A tryptophan is the only aromatic residue in a helical, methionine-rich site on the target, a fumarate reductase/succinate dehydrogenase flavoprotein-like C-terminal domain-containing protein from the Patescibacteria group. The binder is a 123-residue nanobody, and each chain is numbered sequentially. All structures and binding effects are computed, not measured.

Target sequence: MIRQQLQKLMWEKVGIVRRRRYLKEALKQIKKWEKQKVEDMELRNMLLVSRLIVESALKRKKSLGCHYVL

Starting nanobody: QVQLQESGGGLVQAGSSLRLACAATGSPFSIYATGWYRQAPGKQRGMVAIITADGFLVYADSVKGRFTISRDNAKNTVYLQMNSLKPEDTATYYCHAFRLYGRGRGGGIGNYWGQGTQVTVSS

Predicted complex (target, then binder):
Amino acid sequence: MIRQQLQKLMWEKVGIVRRRRYLKEALKQIKKWEKQKVEDMELRNMLLVSRLIVESALKRKKSLGCHYVL
Amino acid sequence: QVQLQESGGGLVQAGSSLRLACAATGSPFSIYATGWYRQAPGKQRGMVAIITADGFLVYADSVKGRFTISRDNAKNTVYLQMNSLKPEDTATYYCHAFRLYGRGRGGGIGNYWGQGTQVTVSS
């Protein structure tokens, strides 16, 4: 259940359009799943990696906020 | 199908350096979040360092300032430079490649692990 929901969340909110609002929503949901008892070690790792990818996407915009051509 | 092969592990004294390499075949690393995890006996496997497809670098707090991840796309290889090694760094180090989705809606999840390379740091 969480595995398929994570795949869908990452597809819809992180993969297709990387808007800051959608990234924050994905981050909240991943953190909520991480607080549950997830005994599947592979799933726990997928949650960790997915959270780090979303956090890095949010941090990269912040740390590079002046960087691009605009 | 992606295959990952680690190398560069060994037995070293505390304070020494090692450089791990992970070579990929079957797909370019450039489309994956790739990185290194480690597992000590009796412990859970933990993230050490990740480089995203976009080139973002993420490190575990315990290795920041000592370890550096890098990627050479021409060699399809990811490296972990480990400096100032401590006995606490002793573990099996695993290379990992993870892709959250394919292009568009037709993608899946790629989740690939290497066999591991042993790093032992003696006091």

The first design carries Arg105Ser, at a CDR3 arginine with no lasting target contact. Binding under this swap is predicted to be preserved. The serine also stays clear of the target, which probably explains the tolerance, and the starting nanobody remains the running best.

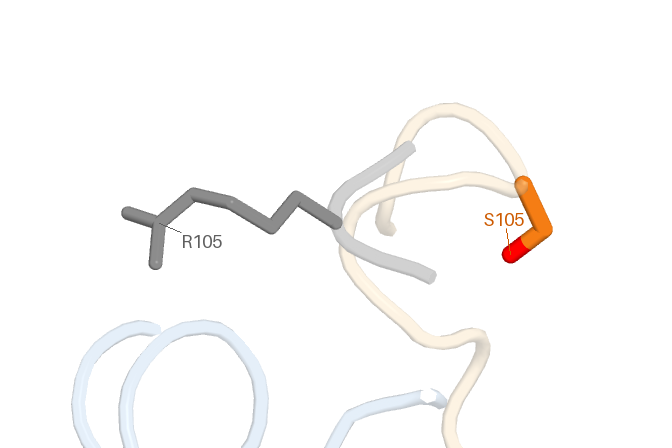
Arg105Ser is shown with the old side chain in gray and the new in orange; target residues, otherwise blue, are too distant to appear. These views use one predicted model apiece and draw its polar contacts as dashes; some don't hold up in repeat predictions, and the text doesn't count them.

Leu100Phe replaces a CDR3 leucine that rests against target Met10. The computed effect on binding is strongly favorable. The phenylalanine keeps Met10 and adds target Leu6, Gln7 and Ser50, suggesting that a broad, flat ring fills the space between the helices better than leucine. This design becomes the running best.

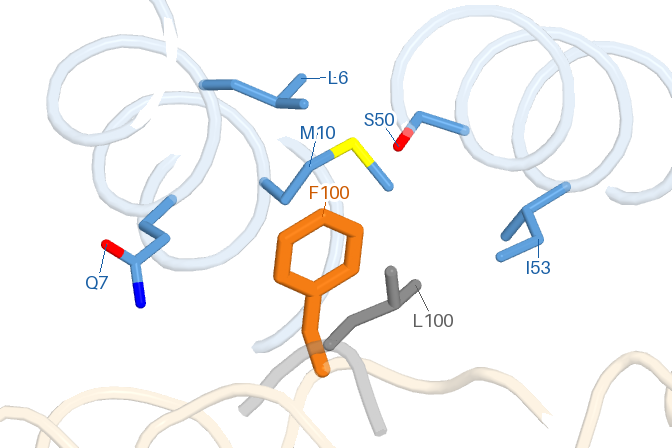
Leu100Phe is shown with target Leu6, Gln7, Met10, Ser50 and Ile53.

Asp54Asn + Phe100His changes that ring and a CDR2 aspartate that grazes target Ser56 and Ala57. In this variant, predicted recognition of the target is intact. Asn54 hydrogen-bonds to target Ser56, while His100 touches target Leu6 and Met10 and hydrogen-bonds to Ser50. A polar ring appears acceptable in this pairing, but neither swap is kept.

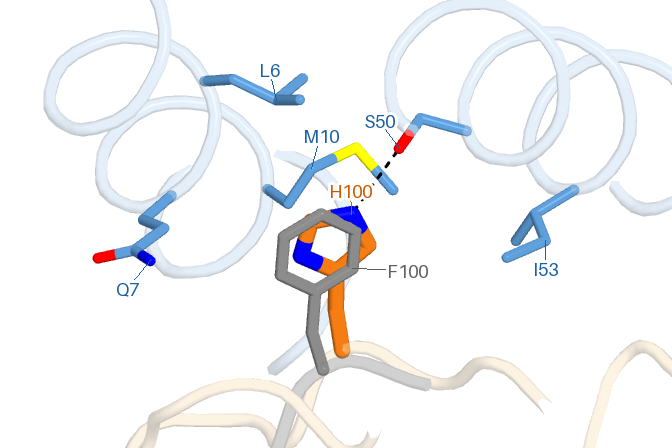
Phe100His is shown with target Leu6, Gln7, Met10, Ser50 and Ile53.

Val58Ser + Phe98Leu alters a CDR2 valine touching target Leu52 and Leu70 and a CDR3 phenylalanine covering target Met46, Val49 and Ile53. The pair raises predicted affinity. Ser58 retains Leu52, and Leu98 retains Met46 and Val49. Elsewhere, the binder's Gly107 backbone gains a hydrogen bond to target Gln7, and its Asn111 meets target Met46. Smaller side chains may let CDR3 settle closer, although neither swap can be credited alone. Both enter the running best.

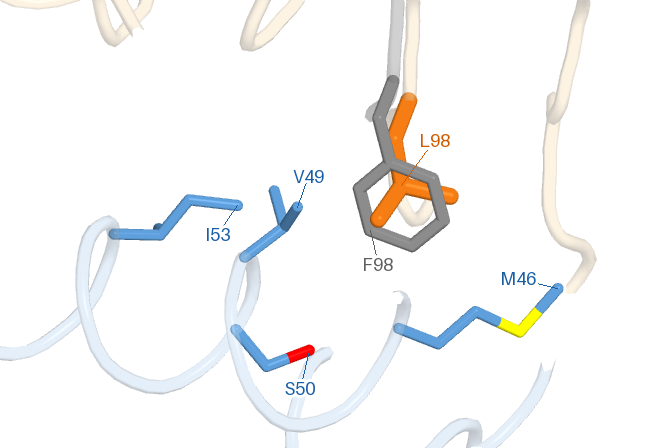
Phe98Leu is shown with target Met46, Val49, Ser50 and Ile53.

Thr52Tyr + Arg103Tyr replaces a CDR2 threonine that touches target Leu52 and hydrogen-bonds to Ser56, along with a CDR3 arginine lacking a stable partner. Once both are introduced, the nanobody is expected to be a much weaker binder. Tyr52 hydrogen-bonds to the target Leu52 backbone and meets Ile53 and Ser56, and Tyr103 reaches target Gln7 and Lys8. However, the nanobody shifts, and its framework residues Tyr37 and Gln44 lose target Asn45 and Met41, respectively. The added bulk may push it out of position, and the pair is dropped.

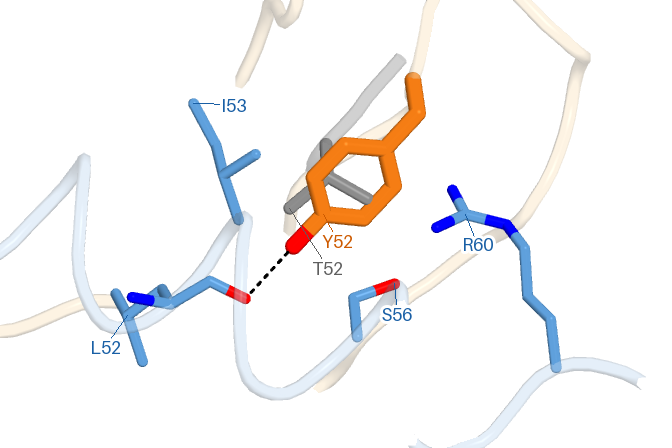
Thr52Tyr is shown with target Leu52, Ile53, Ser56 and Arg60.

Phe100Tyr adds a hydroxyl to the ring that now lies against target Leu6, Gln7 and Met10. If the binder takes on this swap, its engagement is expected to be preserved. Tyrosine trades target Leu6 for Met46 and hydrogen-bonds to Ser50, while binder Asn111 loses Met46. Gains and losses seem to balance, and Phe100 stays.

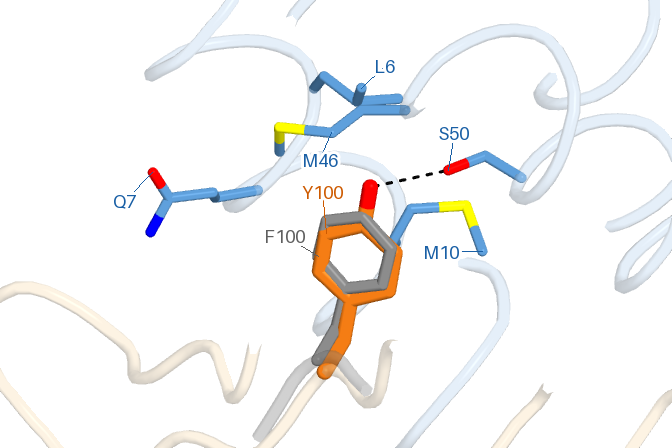
Phe100Tyr is shown with target Leu6, Gln7, Met10, Met46 and Ser50.

Phe100Leu + Gly102Ala returns the same position to leucine and adds a methyl group at a CDR3 glycine that skims target Trp11. Modelled binding under this pair is severely impaired. Ala102 still only skims Trp11, but Leu100 now meets target Met46 and Ser50. The binder moves, separating its Ala33 from target Ile53 and its Gly107 and Ile109 from target Gln7. Given the Leu100Phe result, loss of the ring is the likely cause, though the alanine may contribute. Neither swap is kept.

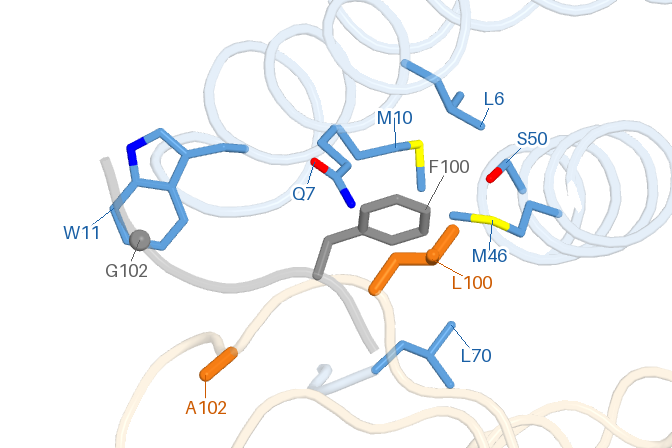
Phe100Leu + Gly102Ala is shown with target Leu6, Gln7, Met10, Trp11, Met46 and Ser50.

Arg103Lys exchanges a CDR3 arginine that makes no persistent contact for another basic residue. The predicted effect on binding is neutral. Lysine finds no partner either, consistent with a position outside the interface, and the running best stands.

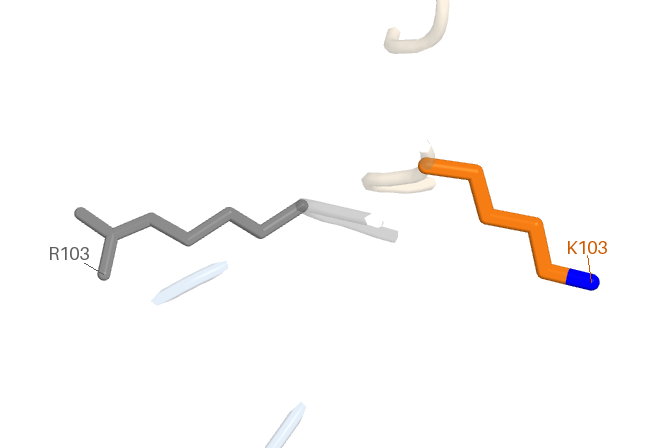
Arg103Lys is shown with no target residue near enough to draw.

Phe100Arg puts a flexible, charged side chain in place of the ring against target Leu6, Gln7 and Met10. In this variant, computed recognition is far poorer. The complex cannot be modelled reliably, so no new contacts can be assigned. Burying a charge in this largely nonpolar patch is plausibly costly, and the swap is discarded.

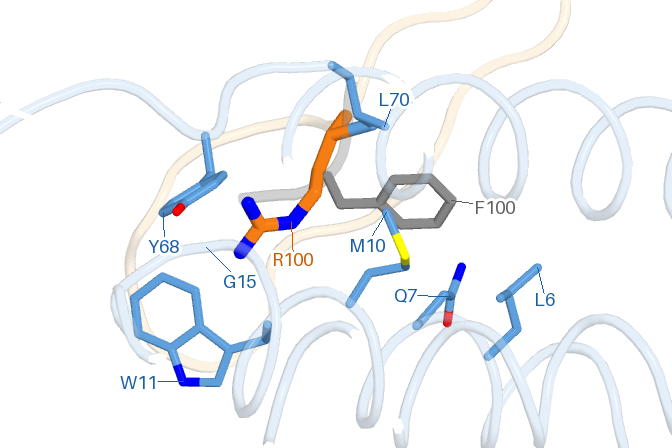
Phe100Arg is shown with target residues including Leu6, Gln7, Met10 and Trp11.

Ile50Val + Ile109Glu changes a CDR2 isoleucine touching target Leu52 and a CDR3 isoleucine touching target Gln7 and Met46. The pair leaves predicted affinity about unchanged. Val50 keeps Leu52, while Glu109 keeps Met46, hydrogen-bonds to Gln7 and forms a salt bridge with target Arg3. Binder Gly107 and Asn111 lose their holds on Gln7 and Met46, which may offset the new polar contacts. Both isoleucines stay.

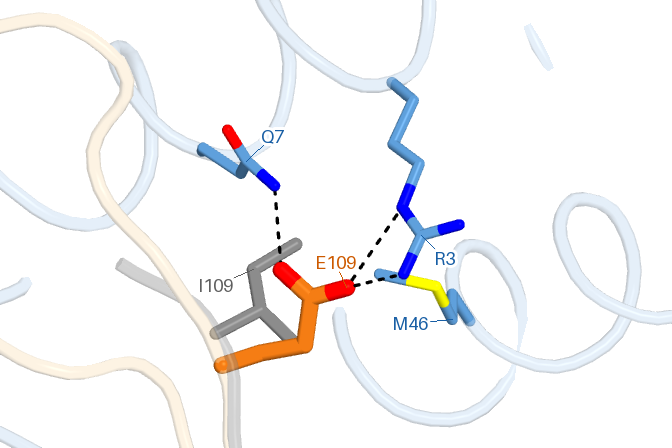
Ile109Glu is shown with target Arg3, Gln7 and Met46.

Ala33Phe + Ser58Gly enlarges a CDR1 alanine facing target Ile53 and removes the serine side chain beside target Leu52. With both introduced, the nanobody becomes a far weaker binder in the prediction. Phe33 meets target Val49 and Ile53, but Gly58 has no stable contact. The binder sits differently, losing hydrogen bonds from its Tyr37 to target Asn45 and from its Thr52 to target Ser56. The ring may be too large for this spot, though the swaps are not tested apart. Neither is kept.

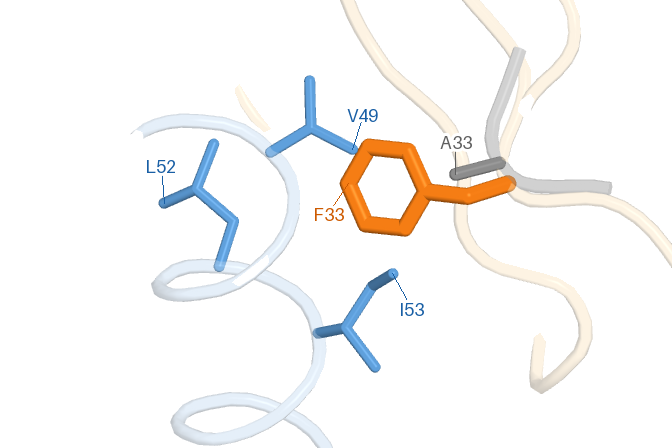
Ala33Phe is shown with target Val49, Leu52 and Ile53.

Phe56Gly removes a CDR2 ring lying along target Ser56 and Lys59. If the binder takes on this swap, its engagement is predicted to be enhanced. The Gly56 backbone hydrogen-bonds to target Ser56, and the binder's Asp54 backbone to target Arg60, while binder Thr52 trades target Leu52 for Ile53. Glycine probably lets the loop's backbone approach the helix, and the swap joins the running best.

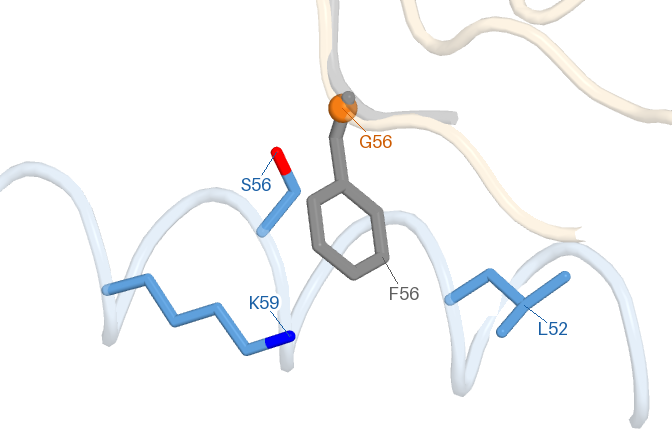
Phe56Gly is shown with target Leu52, Ser56 and Lys59.

Phe100Trp enlarges the ring that contacts target Leu6, Gln7 and Met10. Computed binding under this swap is preserved. Tryptophan keeps those partners, adds target Met46 and hydrogen-bonds to Ser50, but binder Ile109 loses Gln7 and Asn111 loses Met46. The larger ring seems to gain at its neighbors' expense, and Phe100 is retained.

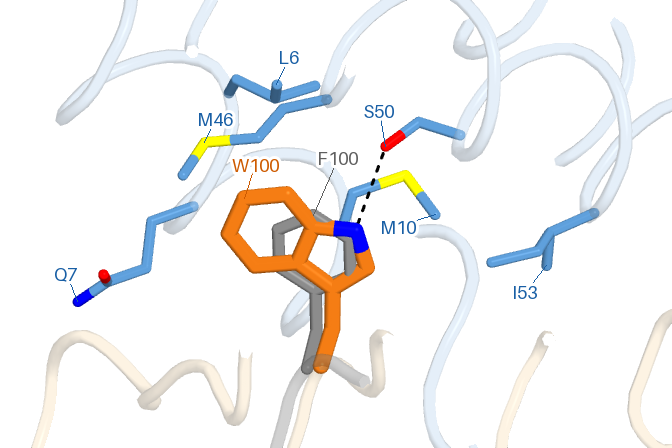
Phe100Trp is shown with target Leu6, Gln7, Met10, Met46, Ser50 and Ile53.

Gly110Asp adds a charge at a CDR3 glycine with no regular target partner. The modelled effect on binding is neutral. The aspartate also makes no lasting contact, presumably facing solvent, and is not carried forward.

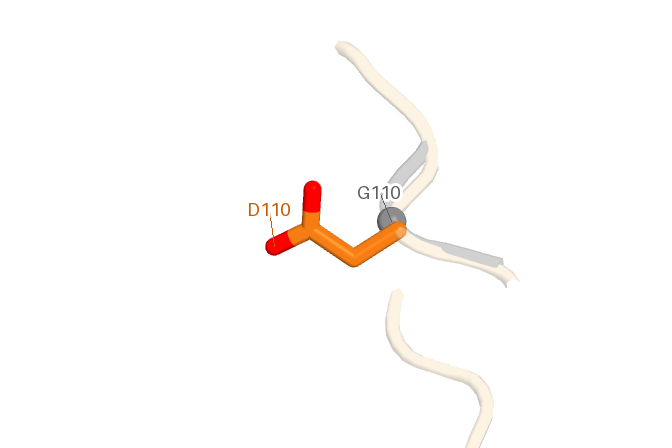
Gly110Asp is shown with no target residue in drawing range.

Ser58Arg + Leu98Ile replaces the serine beside target Leu52 and the leucine on target Met46 and Val49. In this variant, predicted recognition is poorer. Both new residues keep those partners, and Arg58 forms a salt bridge with target Glu55 but also approaches target Arg51. Binder Thr52 loses its close fit against target Ser56. Repulsion between the arginines may outweigh the salt bridge, although isoleucine's different branching could also matter. The pair is dropped.

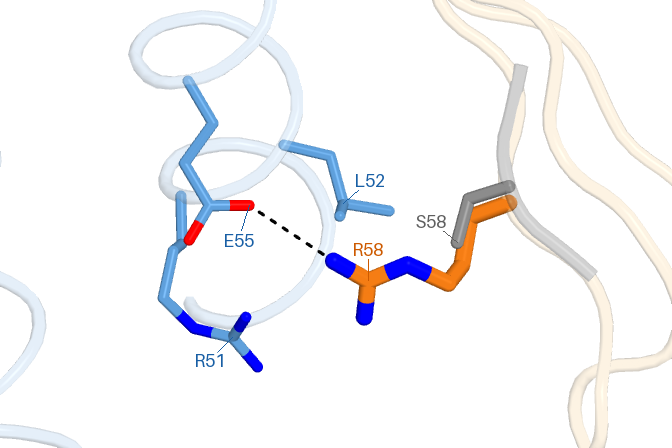
Ser58Arg is shown with target Arg51, Leu52 and Glu55.

Phe100Ile substitutes a branched aliphatic side chain for the ring on target Leu6, Gln7 and Met10. This swap sharply lowers predicted affinity. Isoleucine reaches target Met10 and Met46 but not Leu6 or Gln7, and binder Thr52 and Gly56 lose their hydrogen bonds to target Ser56. Hydrophobicity without a flat ring appears insufficient, and the running best is unchanged.

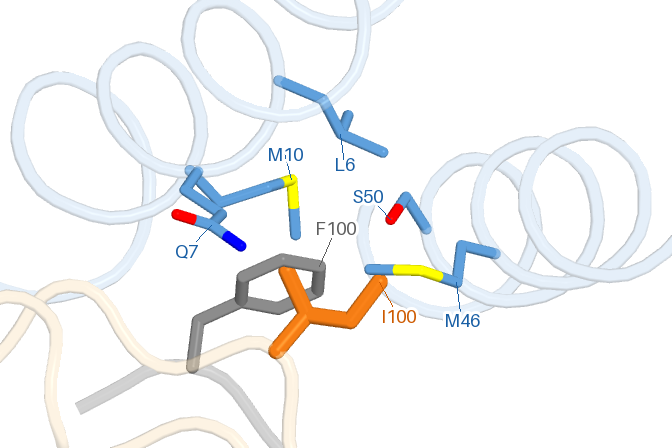
Phe100Ile is shown with target Leu6, Gln7, Met10, Met46 and Ser50.

The best design overall carries Phe56Gly + Val58Ser + Phe98Leu + Leu100Phe and is predicted to bind far better than the starting nanobody.

Final sequence: QVQLQESGGGLVQAGSSLRLACAATGSPFSIYATGWYRQAPGKQRGMVAIITADGGLSYADSVKGRFTISRDNAKNTVYLQMNSLKPEDTATYYCHALRFYGRGRGGGIGNYWGQGTQVTVSS

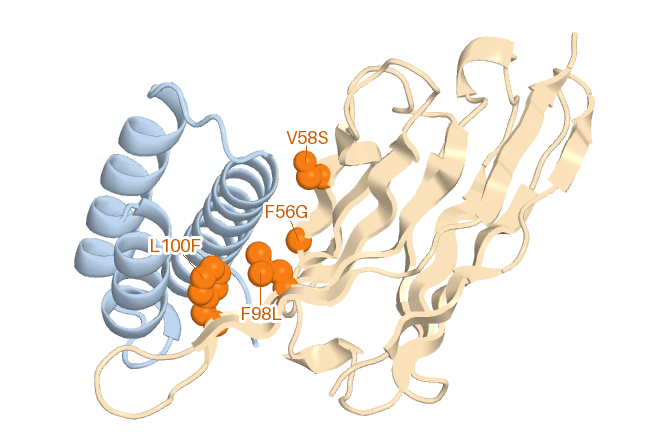
The final complex is shown with the target in pale blue, the binder in pale orange and the side chains that differ from the start as orange spheres.

Above all, the predictions favor an aromatic ring at binder position 100, against target Leu6, Gln7 and Met10. Phenylalanine suffices, and tyrosine, tryptophan and histidine (tested only with Asp54Asn) do about as well, whereas leucine, isoleucine and arginine fare much worse. In CDR2, they favor Gly56 alongside Thr52 and Asp54, which together hydrogen-bond to target Ser56 and Arg60. They also favor the compact pairing of binder Ser58 on target Leu52 with binder Leu98 on target Met46 and Val49. Binder Ala33, Tyr37 and Ile109 support the interface at target Ile53, Asn45 and Gln7, respectively, and binder Asn111 and Trp113 hydrogen-bond to target Glu42. On the evidence of paired swaps, bulky rings at binder positions 33 and 52 and a positive charge at 58 are best avoided, while the single swaps tried at 103, 105 and 110 offer no predicted gain.